# Minibinder substitutions against UPF0225 protein DesU5LDRAFT_2797

Target, UPF0225 protein DesU5LDRAFT_2797: MTDPCPCGSGEPFARCCGPFLSREKPAPTAEALMRSRYTAYARSDVGYLLATLLPRKRDTFNPQATLAWNADVAWTGLAIRATRDGAAGDDTGVVEFTASFVKAGTPDAIHERSRFRKKGGQWFYVDGRPGEAGEPDGEAGPQAAPPKATATPKVGRNAPCPCGSGRKYKHCCA

Starting binder: QISREEIRKILLLRIKDFGLPLSEKTINRIVEEVFEEVQKGDYFNYMEGMGAYNKAWNLIDEELKEIKKRQ

Here is the predicted structure of the unmutated complex.
């Protein structure tokens, strides 16, 4: 059977998240990791969730508690809303998504902007924060090439914002 | 993030697994103490909002282990 992948990619599970959950190969991008972690939630695969959580964050994860919470949840969809970095050649990535579910008969959703990091050739979930629901981000499309280099200036909170707005950094881009 | 009712449900589940029948007074105390402690942290930062749920579960288990040790 070629069941669709729960992550909503349009591909069969066996050709999408399946090889990642079985550990046949690591997810190659931050988005692929996010999709595979969603699929792991949909399948109650807490071992995969723990294994793909950044190691220093693993003490925040309780598999027994997660299984208990998930027991009356039906995951109903995943929408990837935006990504920043996280390509195969990157070491960091951000994925913003909406994960929809029904818990004990009540529909709900998680809107999250999640951070990912690649270490030793493998992507890990780091953490997340609430994402904006309801409207697209104000993205004008994919980001242009990042600013040059590693000489990141330390911008004081009261210095003029480097974006050119004329406002103080703490009131504009901080 | 997590309600007192949700904490109570976890506690009743864990009491059963520990084999520790507790009085209603003790149950209410634990629920309040766990609720207060979970409110101190920001546990919204995971996909499932279950950081608070997991924290509550762990706090409950720590308390039940202490109670069992005294018996």
């Amino acid at each position: 059977m070629t069941d669709p992948c729960p992550c909503g990619s349009g591909e069969p599970f066996a050709r999408c998240c399946g090889p990642f959950l079985s550990r046949e190969k690591p997810a190659p991008t931050a988005e692929a990791l996010m999709r595979s972690r969603y699929t792991a939630y949909a399948r109650s695969d807490v071992g995969y969730l723990l294994a793909t959580l950044l190691p220093r964050k693993r003490d925040t994860f309780n598999p027994q508690a997660t299984l208990a919470w998930n027991a009356d949840v039906a995951w109903t969809g995943l929408a990837i809303r935006a990504t920043r970095d996280g390509a195969a050649g990157d070491d960091t990535g951000v994925v913003e998504f909406t994960a929809s579910f029904v818990k004990a008969g009540t529909p709900d959703a998680i809107h999250e902007r999640s951070r990912f990091r690649k270490k030793g050739g493998q992507w890990f979930y780091v953490d997340g924060r609430p994402g904006e629901a309801g409207e697209p981000d104000g993205e004008a499309g994919p980001q242009a090439a990042p600013p040059k280099a590693t000489a990141t200036p330390k911008v004081g909170r009261n210095a003029p914002c480097p974006c050119g707005s004329g406002r103080k950094y703490k009131h504009c881009c901080a | 993030q997590i309600s007192r009712e949700e904490i109570r449900k976890i506690l009743l589940l864990r009491i059963k697994d520990f084999g520790l029948p507790l009085s209603e007074k003790t149950i209410n105390r634990i629920v309040e103490e766990v609720f207060e402690e979970v409110q101190k942290g920001d546990y919204f930062n995971y996909m499932e909002g279950m950081g608070a749920y997991n924290k509550a579960w762990n706090l409950i288990d720590e308390e039940l282990k202490e109670i069992k040790k005294r018996q």

All structures and binding effects described here are computed predictions, not measurements.

## Helix 3 and neighboring positions

Y53I, in binder helix 3, is strongly disfavored by the calculation relative to the starting design, which serves as the first reference. The tyrosine rests on target A65 and W69, whereas the variant has no reliable pose. A shorter, branched side chain probably cannot cover this nonpolar patch.

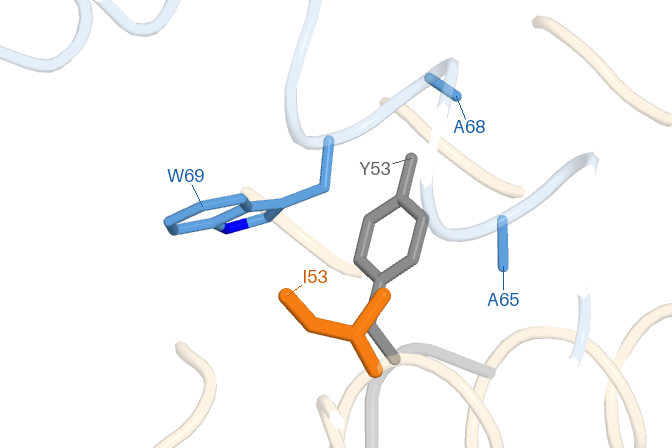
Y53I beside target A65, A68 and W69, with the old side chain in gray, the new one in orange and target residues in blue. Here and below, any dashes link polar atoms that lie close in one sampled model; a bond that most other predictions lack is treated as absent in the text.

The calculation strongly disfavors G49L, in the binder loop preceding helix 3. The glycine has no persistent target contact, yet leucine leaves the complex without a dependable model. The loop may need glycine's small size or backbone freedom.

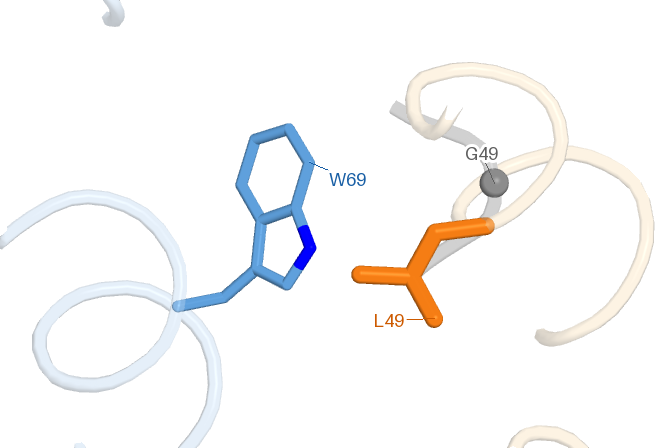
G49L near target W69.

N58T, in helix 3, is also heavily disfavored. The asparagine hydrogen-bonds to target N62, and the variant cannot be placed with confidence. Threonine has less reach and suits helices poorly, and either property could matter.

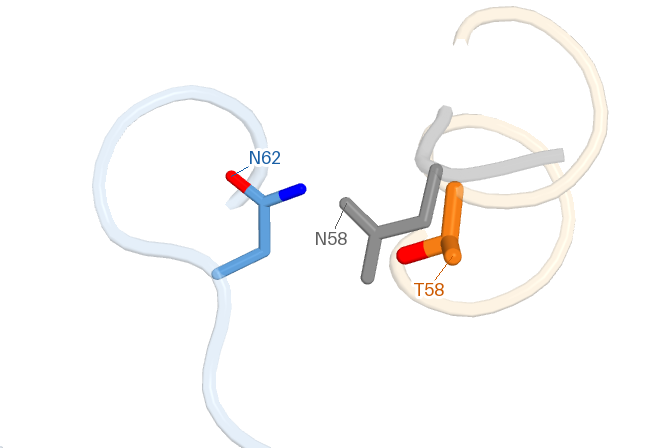
N58T near target N62.

For D17S, in binder helix 1, the calculation is sharply unfavorable. The aspartate only grazes target Q64, and serine yields no trustworthy pose. So faint a contact does not explain the penalty.

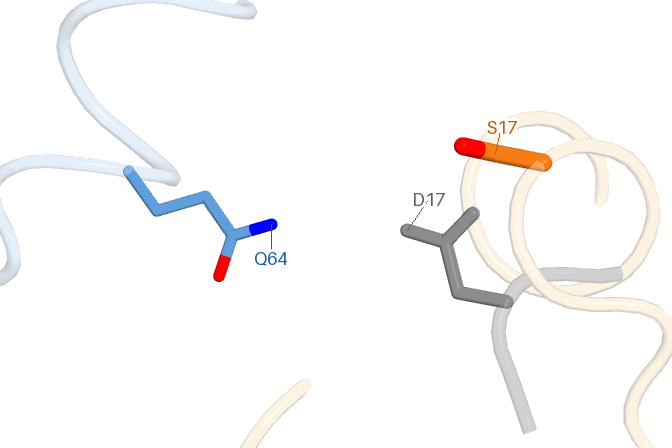
D17S near target Q64, with the variant superimposed on the earlier design's pose.

W57M, in helix 3, is disfavored by a wide margin. The indole lies against target Q64, A65 and A68, while the methionine variant has no convincing placement. The small alanines likely leave a shallow surface that suits a broad ring better than a flexible chain.

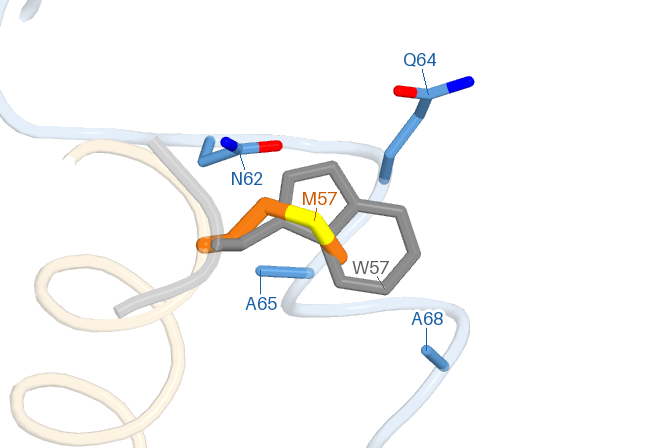
W57M alongside target N62, Q64, A65 and A68.

## The binder loop and position 14

E48G, in the loop, is favored by the calculation and becomes the reference. The glutamate brushes target E112, and the glycine makes similarly light contact with E112 and I110. Removing a negative charge near another may relieve repulsion, and glycine may also let the loop settle more easily.

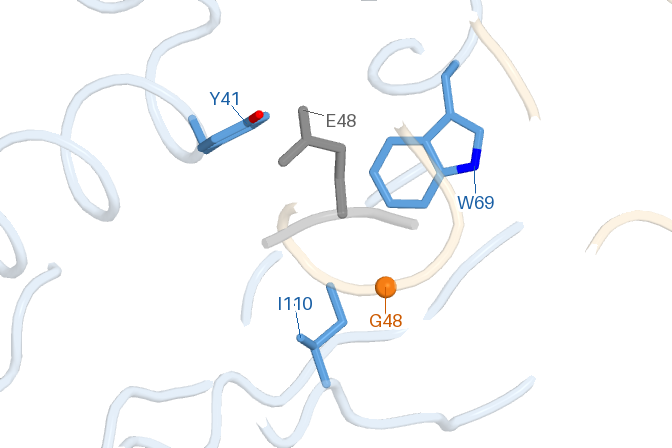
E48G with target Y41, W69 and I110.

The calculation is essentially indifferent to the loop substitution N45H, which is not kept. Asparagine lightly touches target I110, E112 and G128, and histidine retains only the touch on I110. Binder Y46 gains packing against target R129, so the changes may offset each other.

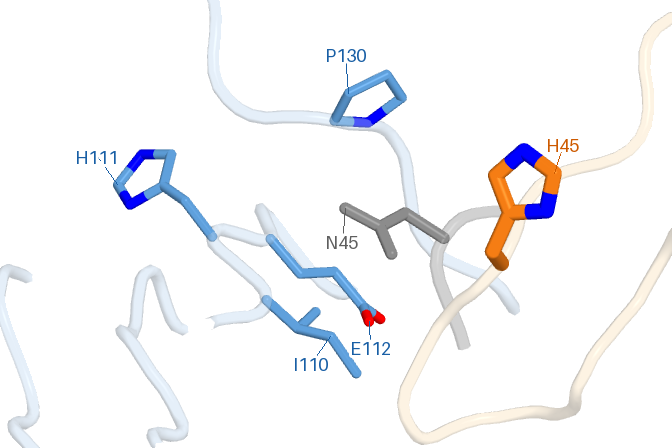
N45H with target I110, H111, E112 and P130.

R14T, in helix 1, is strongly disfavored. The arginine only skims target Q64, but with threonine no credible pose emerges. The contacts leave this result unexplained.

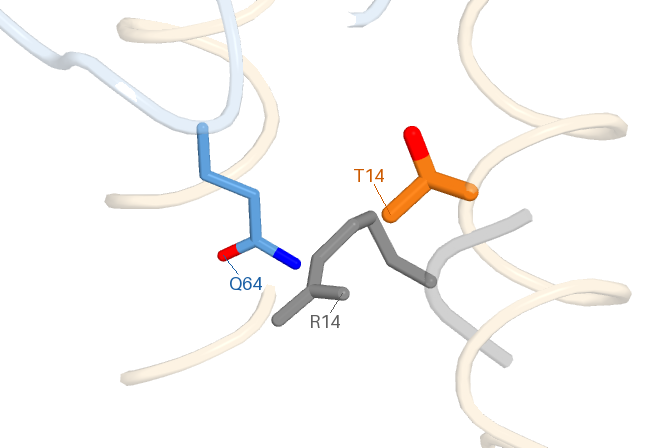
R14T near target Q64, with the variant superimposed on the earlier design's pose.

The calculation strongly favors the loop substitution Y46S, and the new reference carries both E48G and Y46S. In the outgoing reference, the tyrosine only grazes target Y41, F61, E112 and Y125. Serine is equally peripheral, near Y41, I110, E112 and Y125, but the binder shifts its pose. Binder E6 forms a salt bridge with target K103, binder D17 hydrogen-bonds to target Q64, and binder N45 packs against target I110, while the bond from binder N58 to target N62 is lost. The bulky ring may have been preventing a better overall fit.

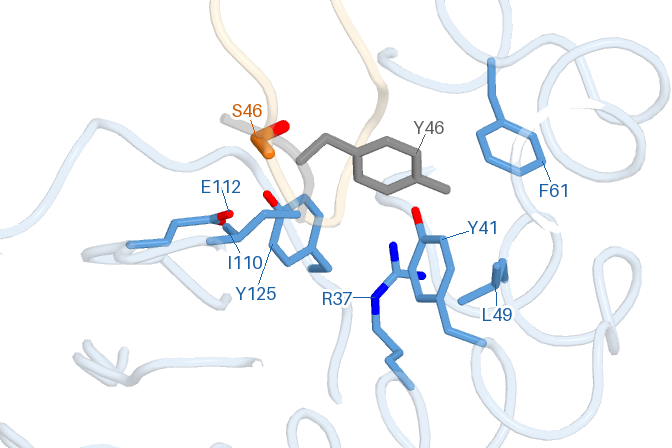
Y46S among target R37, Y41, L49, F61, I110, E112 and Y125.

R14Q, in helix 1, is heavily disfavored against this reference. Glutamine gives up the arginine's faint contact with target Q64 and finds no steady replacement. Binder N58 regains its bond to target N62, but the E6 salt bridge and the N45 packing disappear. These indirect losses may account for the penalty, though their cause is unclear.

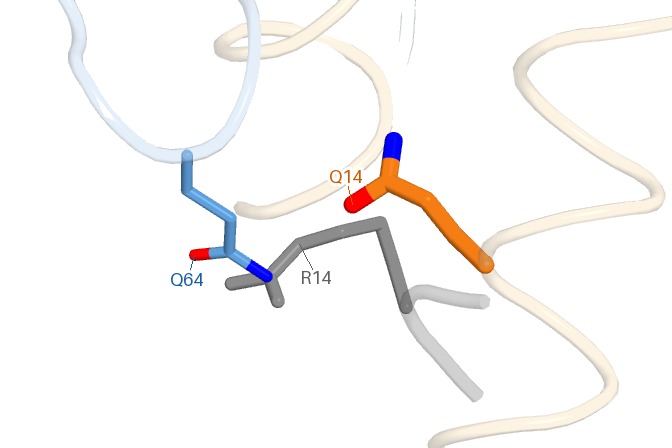
R14Q near target Q64.

## The pocket around target Y41 and F97

M47Y, in the binder loop, is strongly disfavored by the calculation. Methionine sits among target M34, Y38, Y41, W75, F97, A99 and E112, and backbone hydrogen bonds link it to R37, Y41 and E112. Tyrosine occupies much the same pocket, trading packing on E112 for I110 and losing the R37 bond.

Although binder N58 again bonds to target N62, the E6 salt bridge is lost. So are the packing of binder M50 on target I110 and the hydrogen bond from binder Y53 to the target W69 backbone. This largely aromatic pocket seems to accommodate a pliable thioether better than a rigid phenol.

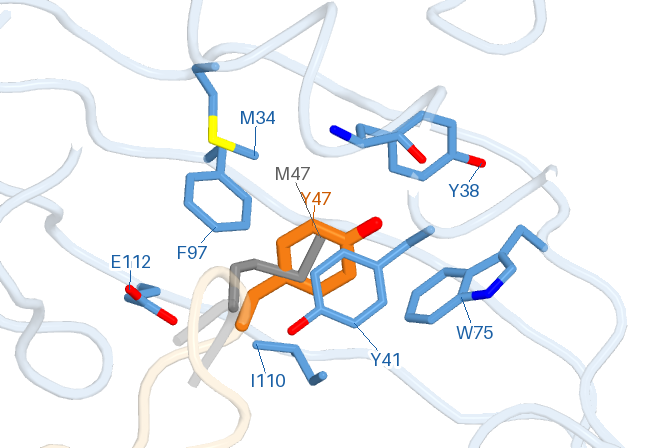
M47Y among target M34, Y38, Y41, W75, F97, I110 and E112.

At the adjacent loop position, the calculation weighs heavily against G48L. In the reference, the glycine backbone hydrogen-bonds to target Y125. Leucine instead packs against target Y41, F97 and I110, and the pose shifts, costing the binder its E6 salt bridge, D17 hydrogen bond and N45 packing. With glycine preferred over both glutamate and leucine, this position probably needs minimal bulk or a flexible backbone.

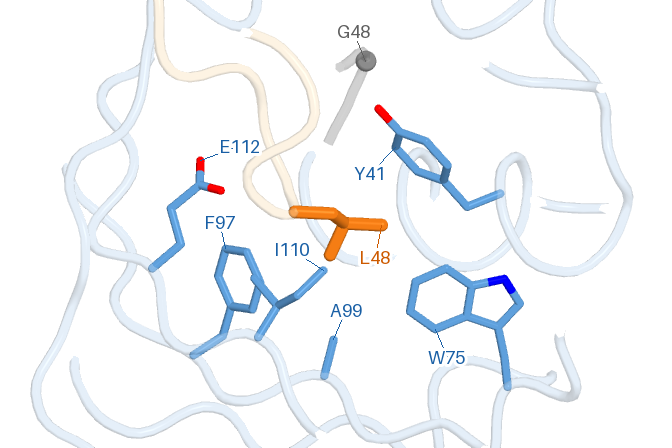
G48L with target Y41, W75, F97, A99, I110 and E112, showing the old binder superimposed on the new pose.

## The target W69 patch and helix 1

Y53I, now made in the reference carrying E48G and Y46S, is again strongly disfavored. Here the tyrosine covers target A65, A68 and W69 and hydrogen-bonds to the W69 backbone, whereas isoleucine keeps only the W69 packing. The pose shifts, and binder N54 gains a hydrogen bond to the target T60 backbone, but the D17 bond and N45 packing are lost. Reduced coverage of the patch plausibly loosens the wider interface.

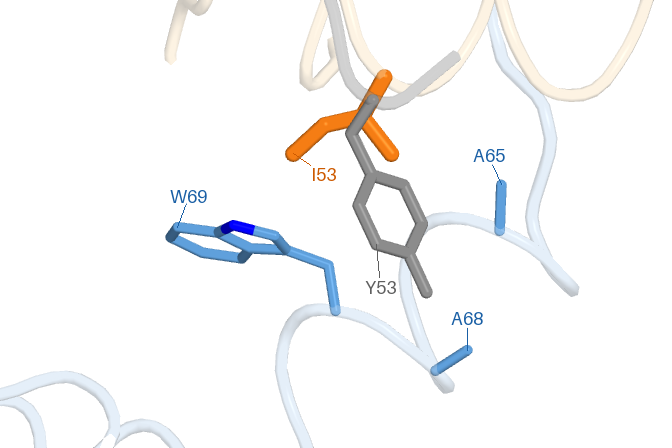
Y53I in the updated reference, beside target A65, A68 and W69.

R14N, in helix 1, is neither appreciably favored nor disfavored, and the reference stands. Asparagine lacks the arginine's slight contact with target Q64. Binder N58 recovers its bond to target N62, while binder Y53 loses its bond to the W69 backbone. Unlike R14Q, this variant preserves the E6 salt bridge and N45 packing. Arginine thus appears replaceable, but the local contacts do not explain why asparagine is tolerated when threonine and glutamine are not.

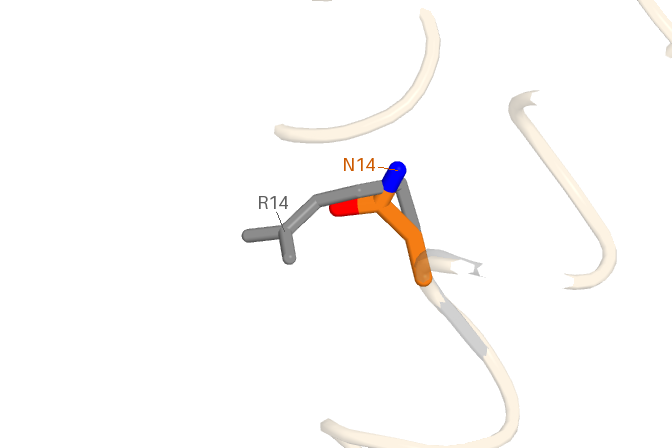
R14N, with the old binder superimposed on the new pose and no target residue close enough to be drawn.

Y53L, in helix 3, is disfavored by a large margin. Leucine still packs against target A65 and W69 but loses A68 and the hydrogen bond. Binder F44 gains packing on target E112, while the D17 bond, the N45 packing and the contact of binder M50 with target Y41 vanish. As with isoleucine, hydrophobicity alone seems insufficient. Because R14N loses the tyrosine's hydrogen bond at no evident cost, the ring's reach may matter more than its hydroxyl.

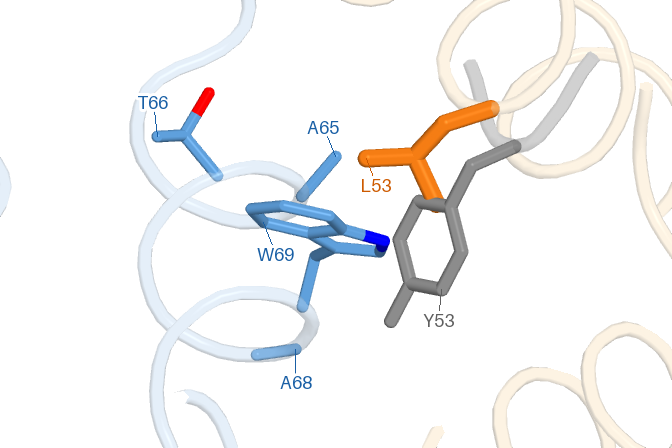
Y53L beside target A65, T66, A68 and W69.

## The interface as a whole

The best design overall carries Y46S and E48G. The calculation strongly favors it over the start and models its interface with confidence.

Final binder: QISREEIRKILLLRIKDFGLPLSEKTINRIVEEVFEEVQKGDYFNSMGGMGAYNKAWNLIDEELKEIKKRQ

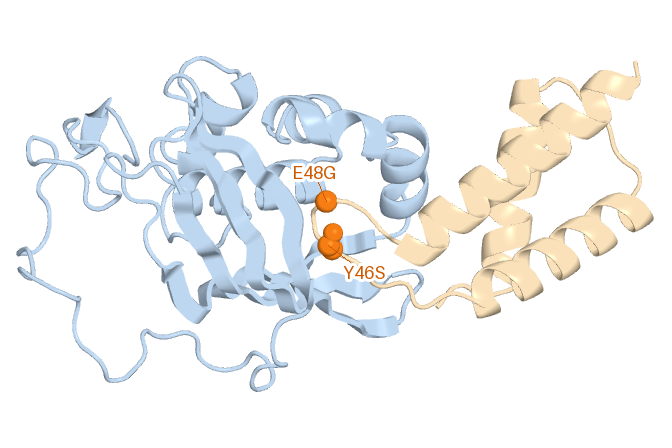
The final complex, with the target in pale blue, the binder in pale orange and side chains that differ from the start as orange spheres.

The predictions favor a flexible, nonpolar methionine at binder position 47, in the pocket lined by target Y38, Y41, W75 and F97. They favor small residues around it: serine at 46 and glycine at 48 and 49. On helix 3, they favor the broad aromatic rings of Y53 and W57 over the target surface spanning Q64 to W69.

Binder F44 on target P130, N45 on I110, and M50 on Y41, W69 and I110 supply further modelled packing. Binder D17 hydrogen-bonds to target Q64, and binder E6 pairs with target K103 despite lying near the like-charged target D72.

The predictions argue against bulk at binder positions 46, 48 and 49, acidic glutamate at 48, tyrosine at 47, and aliphatic replacements for the helix 3 rings. They also call for care at R14, D17 and N58, where modest contacts can conceal large predicted penalties.